# Minibinder design against PTS sugar transporter subunit IIB

Target, subunit IIB from Bacillota: MAIVGVRIDDRLIHGQVCGYWIPQYKVERILIVDNEVCNDEARKTALKFGCPQSCKLSIFDSTKAADKLIRKIDEGIRVMLLAQGPKPFLELVQKGYHLDEICIGNMSTRQGAKQIKKTVYVTEEDKKDFLELSKLGVKLYLQEKPTDGKEDLVNLL

Starting minibinder, 65 residues: SLEGLSEEELLERMREEYREASGDLRERLEAIVEDPELAREFEKNMDRLQRALFRIVLEAVRERR

The two are predicted to dock like this:
Amino acid sequence: MAIVGVRIDDRLIHGQVCGYWIPQYKVERILIVDNEVCNDEARKTALKFGCPQSCKLSIFDSTKAADKLIRKIDEGIRVMLLAQGPKPFLELVQKGYHLDEICIGNMSTRQGAKQIKKTVYVTEEDKKDFLELSKLGVKLYLQEKPTDGKEDLVNLL
Amino acid sequence: SLEGLSEEELLERMREEYREASGDLRERLEAIVEDPELAREFEKNMDRLQRALFRIVLEAVRERR
Repeated sequence: MAIVGVRIDDRLIHGQVCGYWIPQYKVERILIVDNEVCNDEARKTALKFGCPQSCKLSIFDSTKAADKLIRKIDEGIRVMLLAQGPKPFLELVQKGYHLDEICIGNMSTRQGAKQIKKTVYVTEEDKKDFLELSKLGVKLYLQEKPTDGKEDLVNLL
Repeated sequence: SLEGLSEEELLERMREEYREASGDLRERLEAIVEDPELAREFEKNMDRLQRALFRIVLEAVRERR
């Protein structure tokens, strides 16, 4: 299994992922890590329907995702990890899966969120999780489109 | 699970899911059903849940104007 991208986008399957990031990284499988969506068959069906036919979609909670990733069960395919926020990725790292970096694309406003970029709002809990990821050695950067420059996330928290 | 639902119950459940989907996901779904080549490609391998969702999205597209 080759992890070719790790991205946070709270819209999950949408135009930027399908139009930019899947082609850019030649992604063959998206692995969504989400502790709620993994148990929602209707939600998973909508996400699967929206995913390009050329790309497989798997949706696991953080425990199952960590097990699969550490055991490298899907060897030889190009995988992109996708989550709605930092918590699922923090849980992967805490369960022993190594992440080098995470790309932050979009995090919509919600109660208690503070805007740090045009398309990125973070709550105090998100900030705590991002800082913990950074402390664990994960590089965090903002990039909406592949043509954009990378901007350090931690400096904006 | 959704396997035990009648066809009518399944359509209602997928209608609710479509209404709750993000605007970006809804646009993606609508684009698929509106494009004859994409729709034909998806129809080749749709399961029961996907067919129900396809019908709901198609209804929504037809009612948009």

The site centres on the target helix from E41 to G50, with nearby target residues including H14, C18, D40 and Q53. All structures and effects on binding here are computed predictions, not laboratory measurements.

Each candidate is made from the parent, the best design so far, and compared with it. Residues belong to the binder unless marked as the target's.

## 1. L25->F, L29->I

In helix 2, L25 rests on target A46 and L29 on target F49. Together, these replacements are predicted to be detrimental to binding, and the parent stays. No reliable pose emerges. The bulkier F25 may crowd the target helix, although its effect is not isolated.

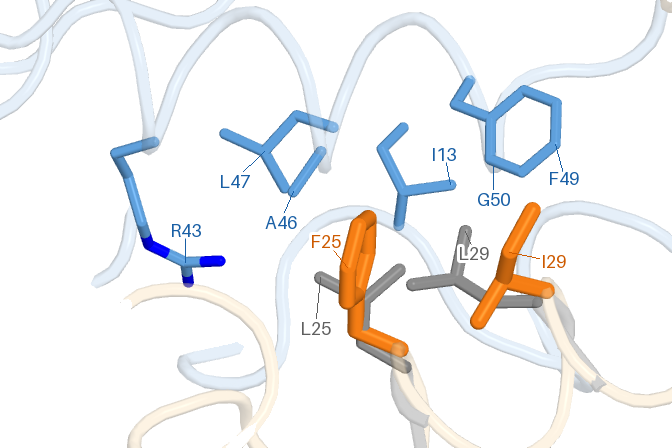
L25->F and L29->I near target A46 and F49, with old side chains gray, new ones orange and target residues blue. Each close-up shows one of several predicted models, with close polar atoms joined by dashes; the text counts only contacts that most of the models share.

## 2. E17->D, L29->I, L53->I, F54->M

E17 in helix 1 touches target A42 and R43. L29, L53 and F54 all meet target F49. Predicted affinity decreases relative to the parent, which is kept. The binder's placement is uncertain, possibly because three side chains around one aromatic ring change shape at once.

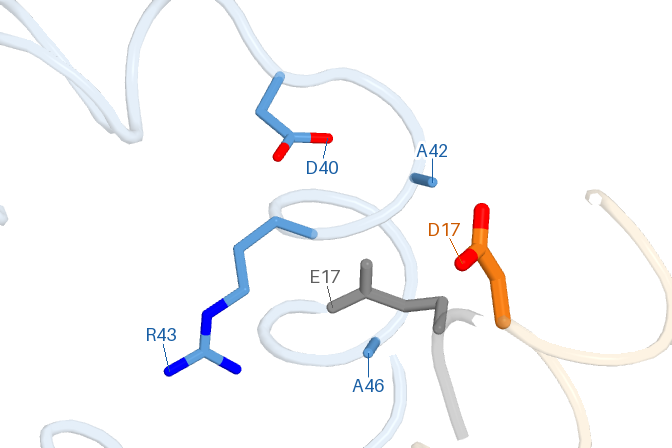
E17->D with target D40, A42 and R43.

## 3. L29->I, F42->R

L29 contacts target F49, while F42 in helix 3 lies against target F49 and Q53. The pair is a large improvement for predicted binding, and this candidate becomes the parent.

I29 touches target A46 as well as F49. R42 keeps both old contacts and adds hydrogen bonds to the backbone of target F49 and C51. Elsewhere, L25 gains target L47, I32 gains target G50, and Q50 gains target T45. Arginine plausibly suits the exposed carbonyls where the target helix ends, while branched isoleucine may fit its nonpolar face more closely. Neither can be credited alone.

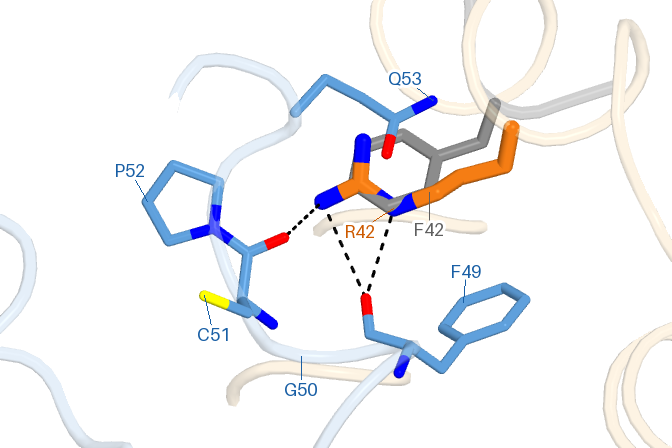
F42->R with target F49, C51 and Q53.

## 4. I29->L, R42->V, E43->A, R55->E

I29 covers target A46 and F49, and R42 bonds to the target backbone. E43 and R55 have no lasting contact. This variant should bind far less tightly than the parent and is dropped. It has no dependable pose; valine probably cannot span the gap that R42 crosses.

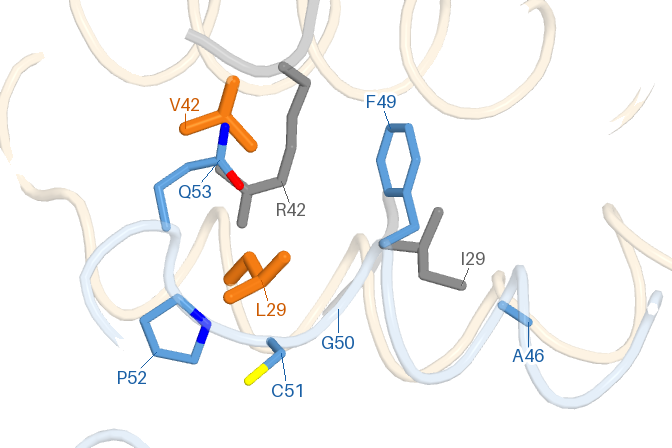
R42->V and I29->L with target A46, F49 and C51.

## 5. S1->K, E17->L, R28->I, R42->S

S1 grazes target E41, and E17 meets target A42 and R43. R28 hydrogen-bonds to the backbone of target G50, and R42 to that of its neighbours. The set is predicted to be highly detrimental to binding, so the parent stands. No clear pose results, perhaps because neither shorter side chain can replace an arginine at the helix end.

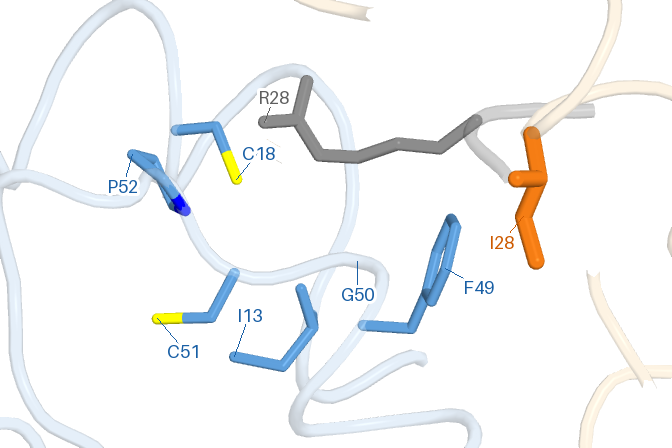
R28->I with target C18 and G50.

## 6. R13->Q, D24->P, L25->V, R28->S

R13 forms a salt bridge with target D40, and D24 with target R11. L25 touches target A46 and L47, and R28 target C18 and G50. Modelled affinity falls sharply, and the parent is retained. The pose is unresolved. Lost charges and shorter side chains may both contribute, and proline could disturb helix 2.

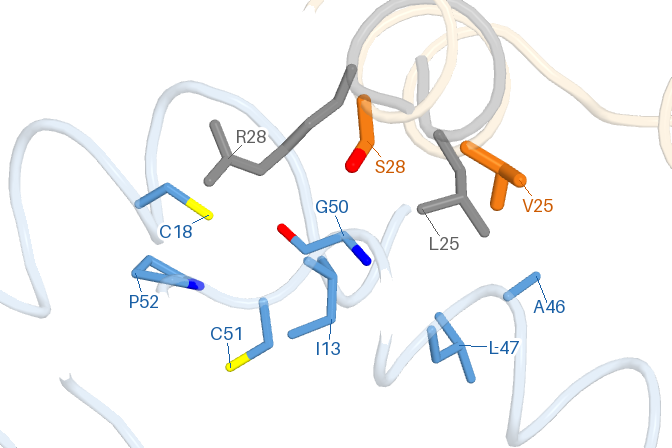
R28->S and L25->V with target C18, A46, L47 and G50.

## 7. E20->R, Q50->E, L53->F, L58->K

In helix 4, Q50 touches target T45, and L53 covers target T45, A46 and F49. E20 and L58 make no stable contact. These replacements are an improvement for predicted binding, and all four carry forward.

R20 forms a salt bridge with target D40, and E50 another with target K48. F53 meets the same three residues as leucine, while K58 has no steady partner. E17 gains target A46 and M46 gains target F49, but I32 loses target G50 and L49 loses target T45. Complementary charges around a fuller hydrophobic centre are a likely joint explanation.

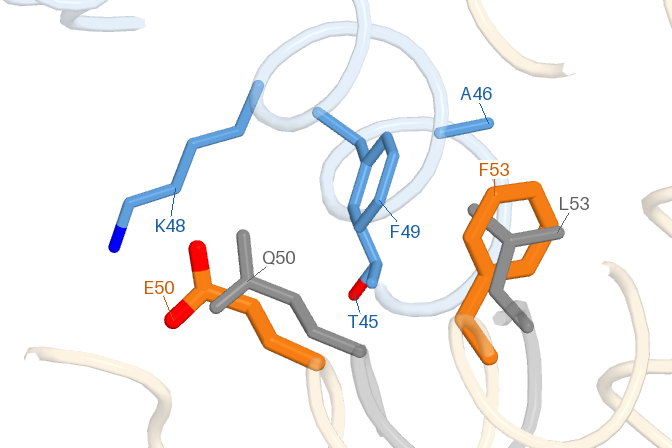
L53->F and Q50->E with target T45, A46, K48 and F49.

## 8. I29->R, R42->W

I29 sits on target A46 and F49; R42 bonds to the target backbone and touches target Q53. The variant is expected to bind far less tightly than the parent and is set aside. It finds no convincing pose. Burying a charge at position 29 could be costly, as could losing the hydrogen bonds of R42.

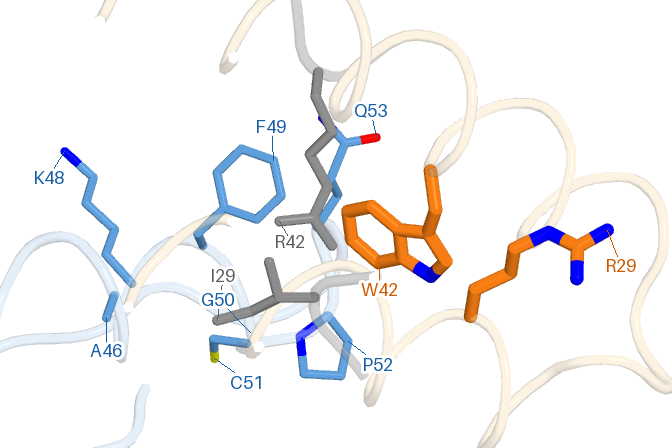
R42->W and I29->R with target A46, F49 and Q53.

## 9. I29->N, F54->N

I29 and F54 contact target F49 from helices 2 and 4. Replacing both is predicted to be strongly detrimental to binding, leaving the parent unchanged. The complex cannot be modelled reliably. Small, polar asparagines are probably poor partners for the target's ring and may also loosen the binder's core.

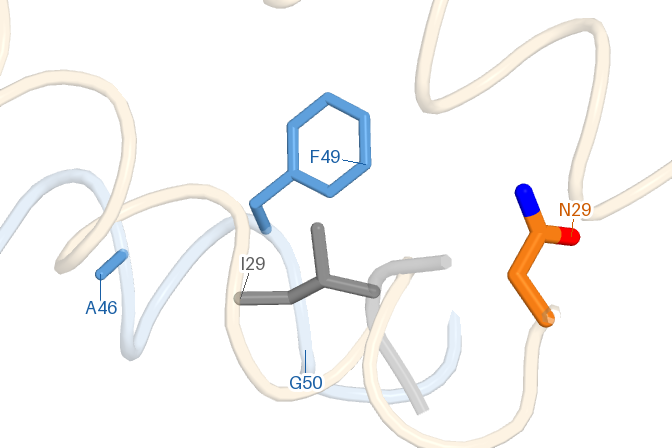
I29->N with target A46, F49 and G50.

## 10. A21->E, R42->W

A21, in the loop after helix 1, has no regular contact. R42 hydrogen-bonds to the backbone of target F49 and C51. Predicted affinity increases, and this candidate is the new parent.

E21 forms a salt bridge with target R43 and touches target A46. W42 trades the backbone bonds for packing against target K48, F49 and Q53. E50 gains target F49, while L25 loses target A46, V33 loses target F49, and E41 loses a backbone hydrogen bond with target Q53. The new charge pair and broad ring may outweigh these losses. Since candidate 8 also carries W42, I29->R is the likelier cause of that setback.

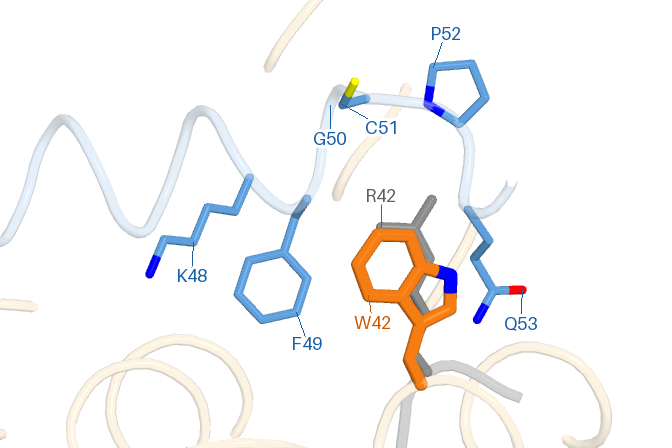
R42->W with target K48, F49 and Q53.

## 11. L2->M, E41->N

L2 lies against target E41 and A42, with a backbone hydrogen bond to the former. The binder's own E41 brushes target Q53. The pair is a major setback for predicted binding and is not kept. No trustworthy pose remains. Leucine's shape may anchor the N-terminus, but these contacts hardly explain so large a loss.

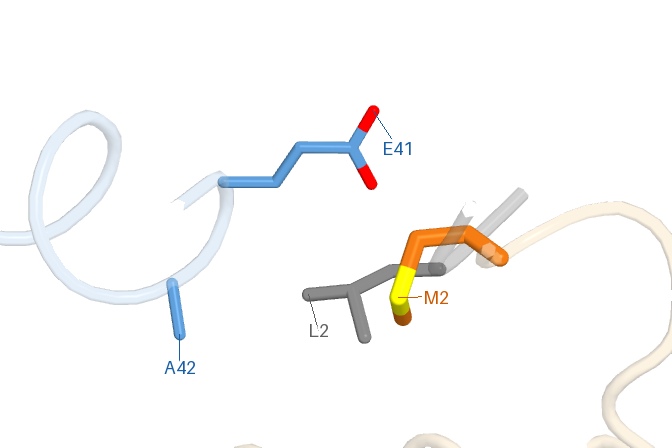
L2->M with target E41 and A42.

## 12. L2->R, R13->L, D24->Q, I32->A

L2 contacts target E41 and A42, and R13 skims target D40 and A42. D24 now meets target H14 and the backbone of target G15, while I32 touches target F49. This variant should bind much more weakly than the parent, which stays. Its placement is unclear; alanine may uncover target F49 while contacts at the edges also weaken.

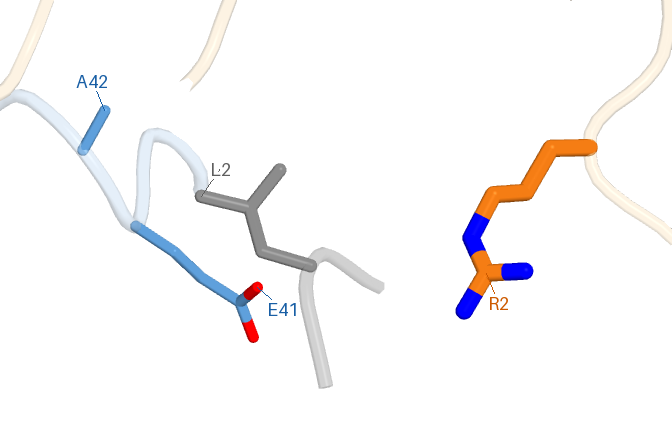
L2->R with target E41 and A42.

## 13. E17->V, L38->E, W42->V, E50->Q

E17 meets target A42 and R43, and L38 just reaches target Q53. W42 covers target K48, F49 and Q53, and E50 pairs with that lysine. The combination is predicted to be very detrimental to binding and is discarded. No firm pose appears. Removing both the ring and the charge beside target K48 is a plausible cause.

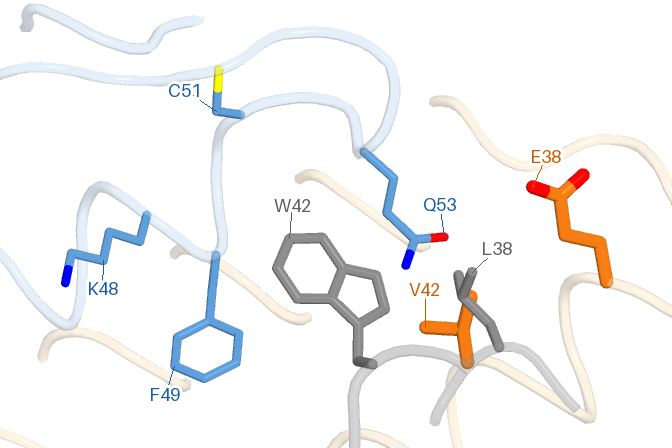
W42->V and L38->E with target K48, F49 and Q53.

## 14. M14->I, E17->L, L25->P, F53->Y

M14 touches target A42 and T45, E17 target A42 and R43, and F53 target T45, A46 and F49. L25 makes only glancing contacts. Computed affinity drops steeply, so the parent remains. The pose is uncertain. Proline may distort helix 2, and tyrosine may bury an unpaired hydroxyl.

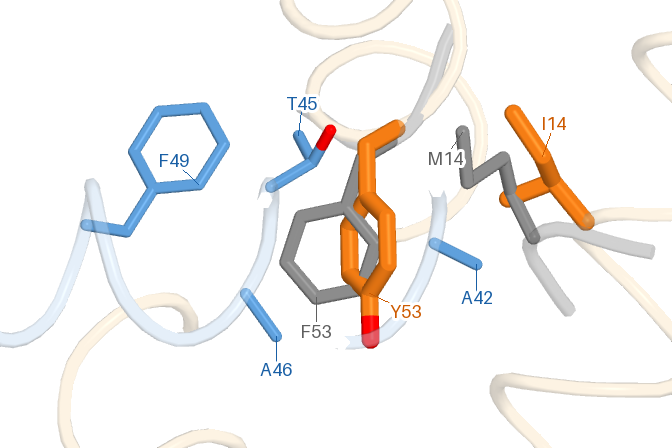
F53->Y and M14->I with target A42, T45, A46 and F49.

## 15. I29->L, W42->V, E50->Q, F53->L

All four residues contact target F49, and E50 also bridges to target K48. The replacements are a severe setback for modelled binding, and none carries forward. No reliable pose is found. Three restore starting residues and the fourth shrinks position 42, probably undoing the fit around the target's ring.

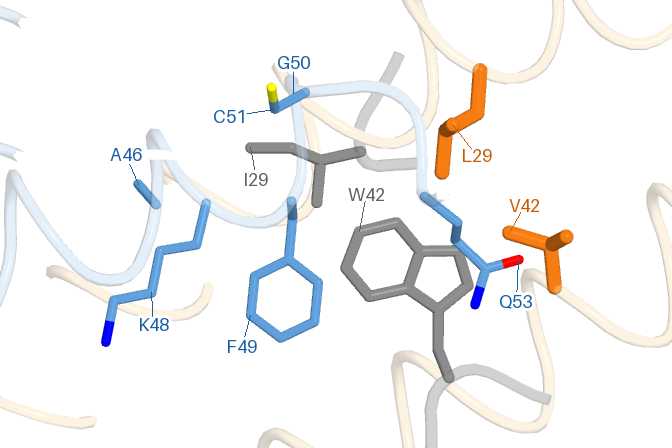
W42->V and I29->L with target A46, K48 and F49.

## 16. R13->V, R28->W, I32->V, W42->Q

R13 lightly touches target D40 and A42, R28 meets target C18 and G50, and I32 and W42 lie against target F49. The variant is expected to bind far less tightly, and the parent is kept. It lacks a settled pose. Tryptophan may fit poorly at position 28, while V32 and Q42 offer less nonpolar surface.

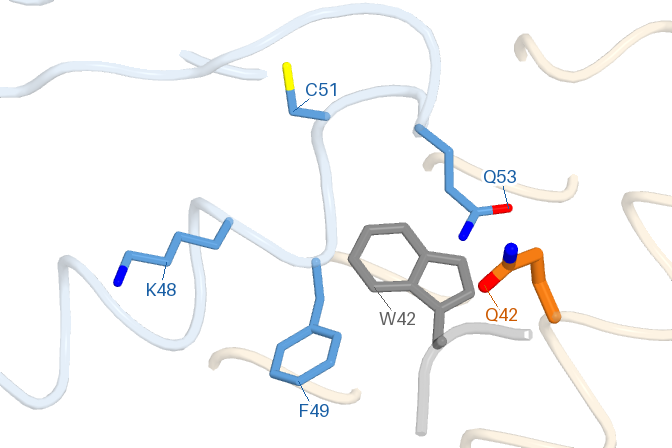
W42->Q with target K48, F49 and Q53.

## 17. E3->D, M14->I, D24->M, R28->G

E3 grazes target E41, and M14 rests on target A42 and T45. D24 and R28 hydrogen-bond to the backbone of target G15 and G50, respectively. The set is predicted to harm binding greatly and is dropped. The binder cannot be placed with confidence. Neither M24 nor G28 can make those side-chain bonds, and glycine may destabilize helix 2.

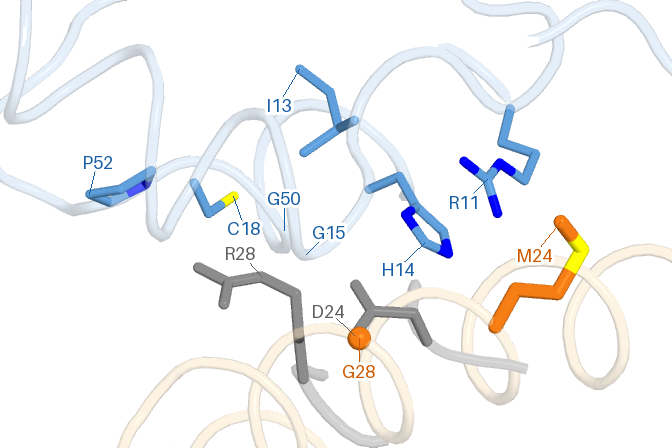
D24->M and R28->G with target H14, G15, C18 and G50.

## 18. E3->R, E41->R

E3 has marginal contact with target E41, as does binder E41 with target Q53. Predicted affinity decreases greatly, and the parent stands. Neither arginine makes a lasting contact, and W42 loses target K48. The shift toward positive charge may matter, but the contacts alone do not account for the size of the drop.

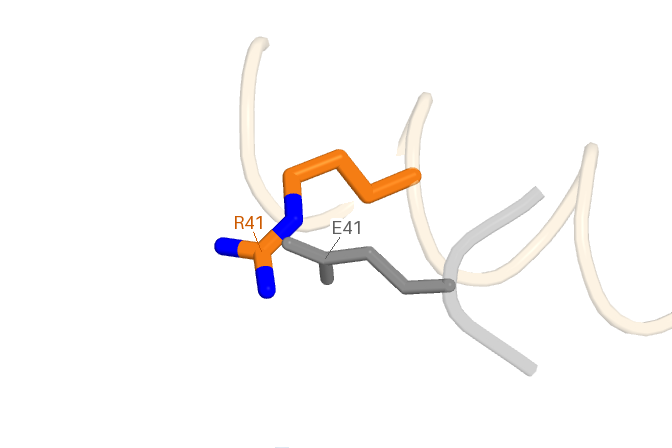
Close-up of binder replacement E41->R.

## The best design and what the target favors

Candidate 10 is the best overall, with a confidently modelled interface and far better predicted binding than the start. It carries E20->R, A21->E, L29->I, F42->W, Q50->E, L53->F and L58->K.

Final sequence: SLEGLSEEELLERMREEYRRESGDLRERIEAIVEDPELAREWEKNMDRLERAFFRIVKEAVRERR

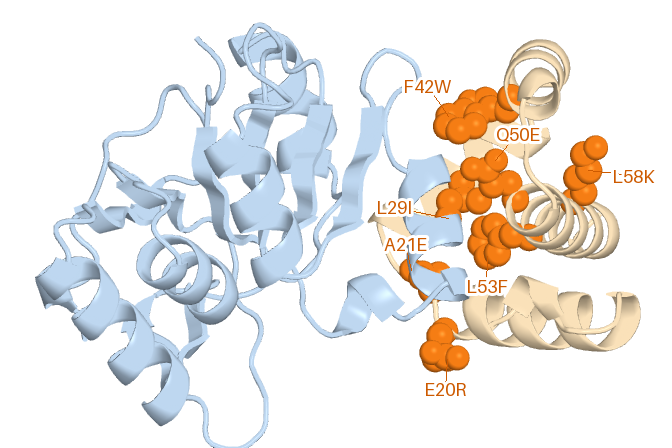
The final complex, with the target pale blue, the binder pale orange and side chains that differ from the start as orange spheres.

Because replacements always come in groups, preferences at single positions are inferences. The predictions favor a hydrophobic enclosure for target F49, built from I29, I32, M46, F53 and F54. Position 42 favors a large side chain, either tryptophan for packing or arginine for backbone hydrogen bonds.

Around that centre, they favor acidic residues at 21 and 50, facing target R43 and K48. The bridge from R20 to target D40 is less certain, as it does not persist in the final interface. D24 and R28 supply hydrogen bonds to the target backbone, while nonpolar L2 and M14 cover target A42.

The predictions disfavor combinations that put polar or charged residues at 29, shrink 42, remove R28, replace L2, or introduce proline or glycine into helix 2. Even lightly contacting glutamates at 3 and 41 appear best left in place.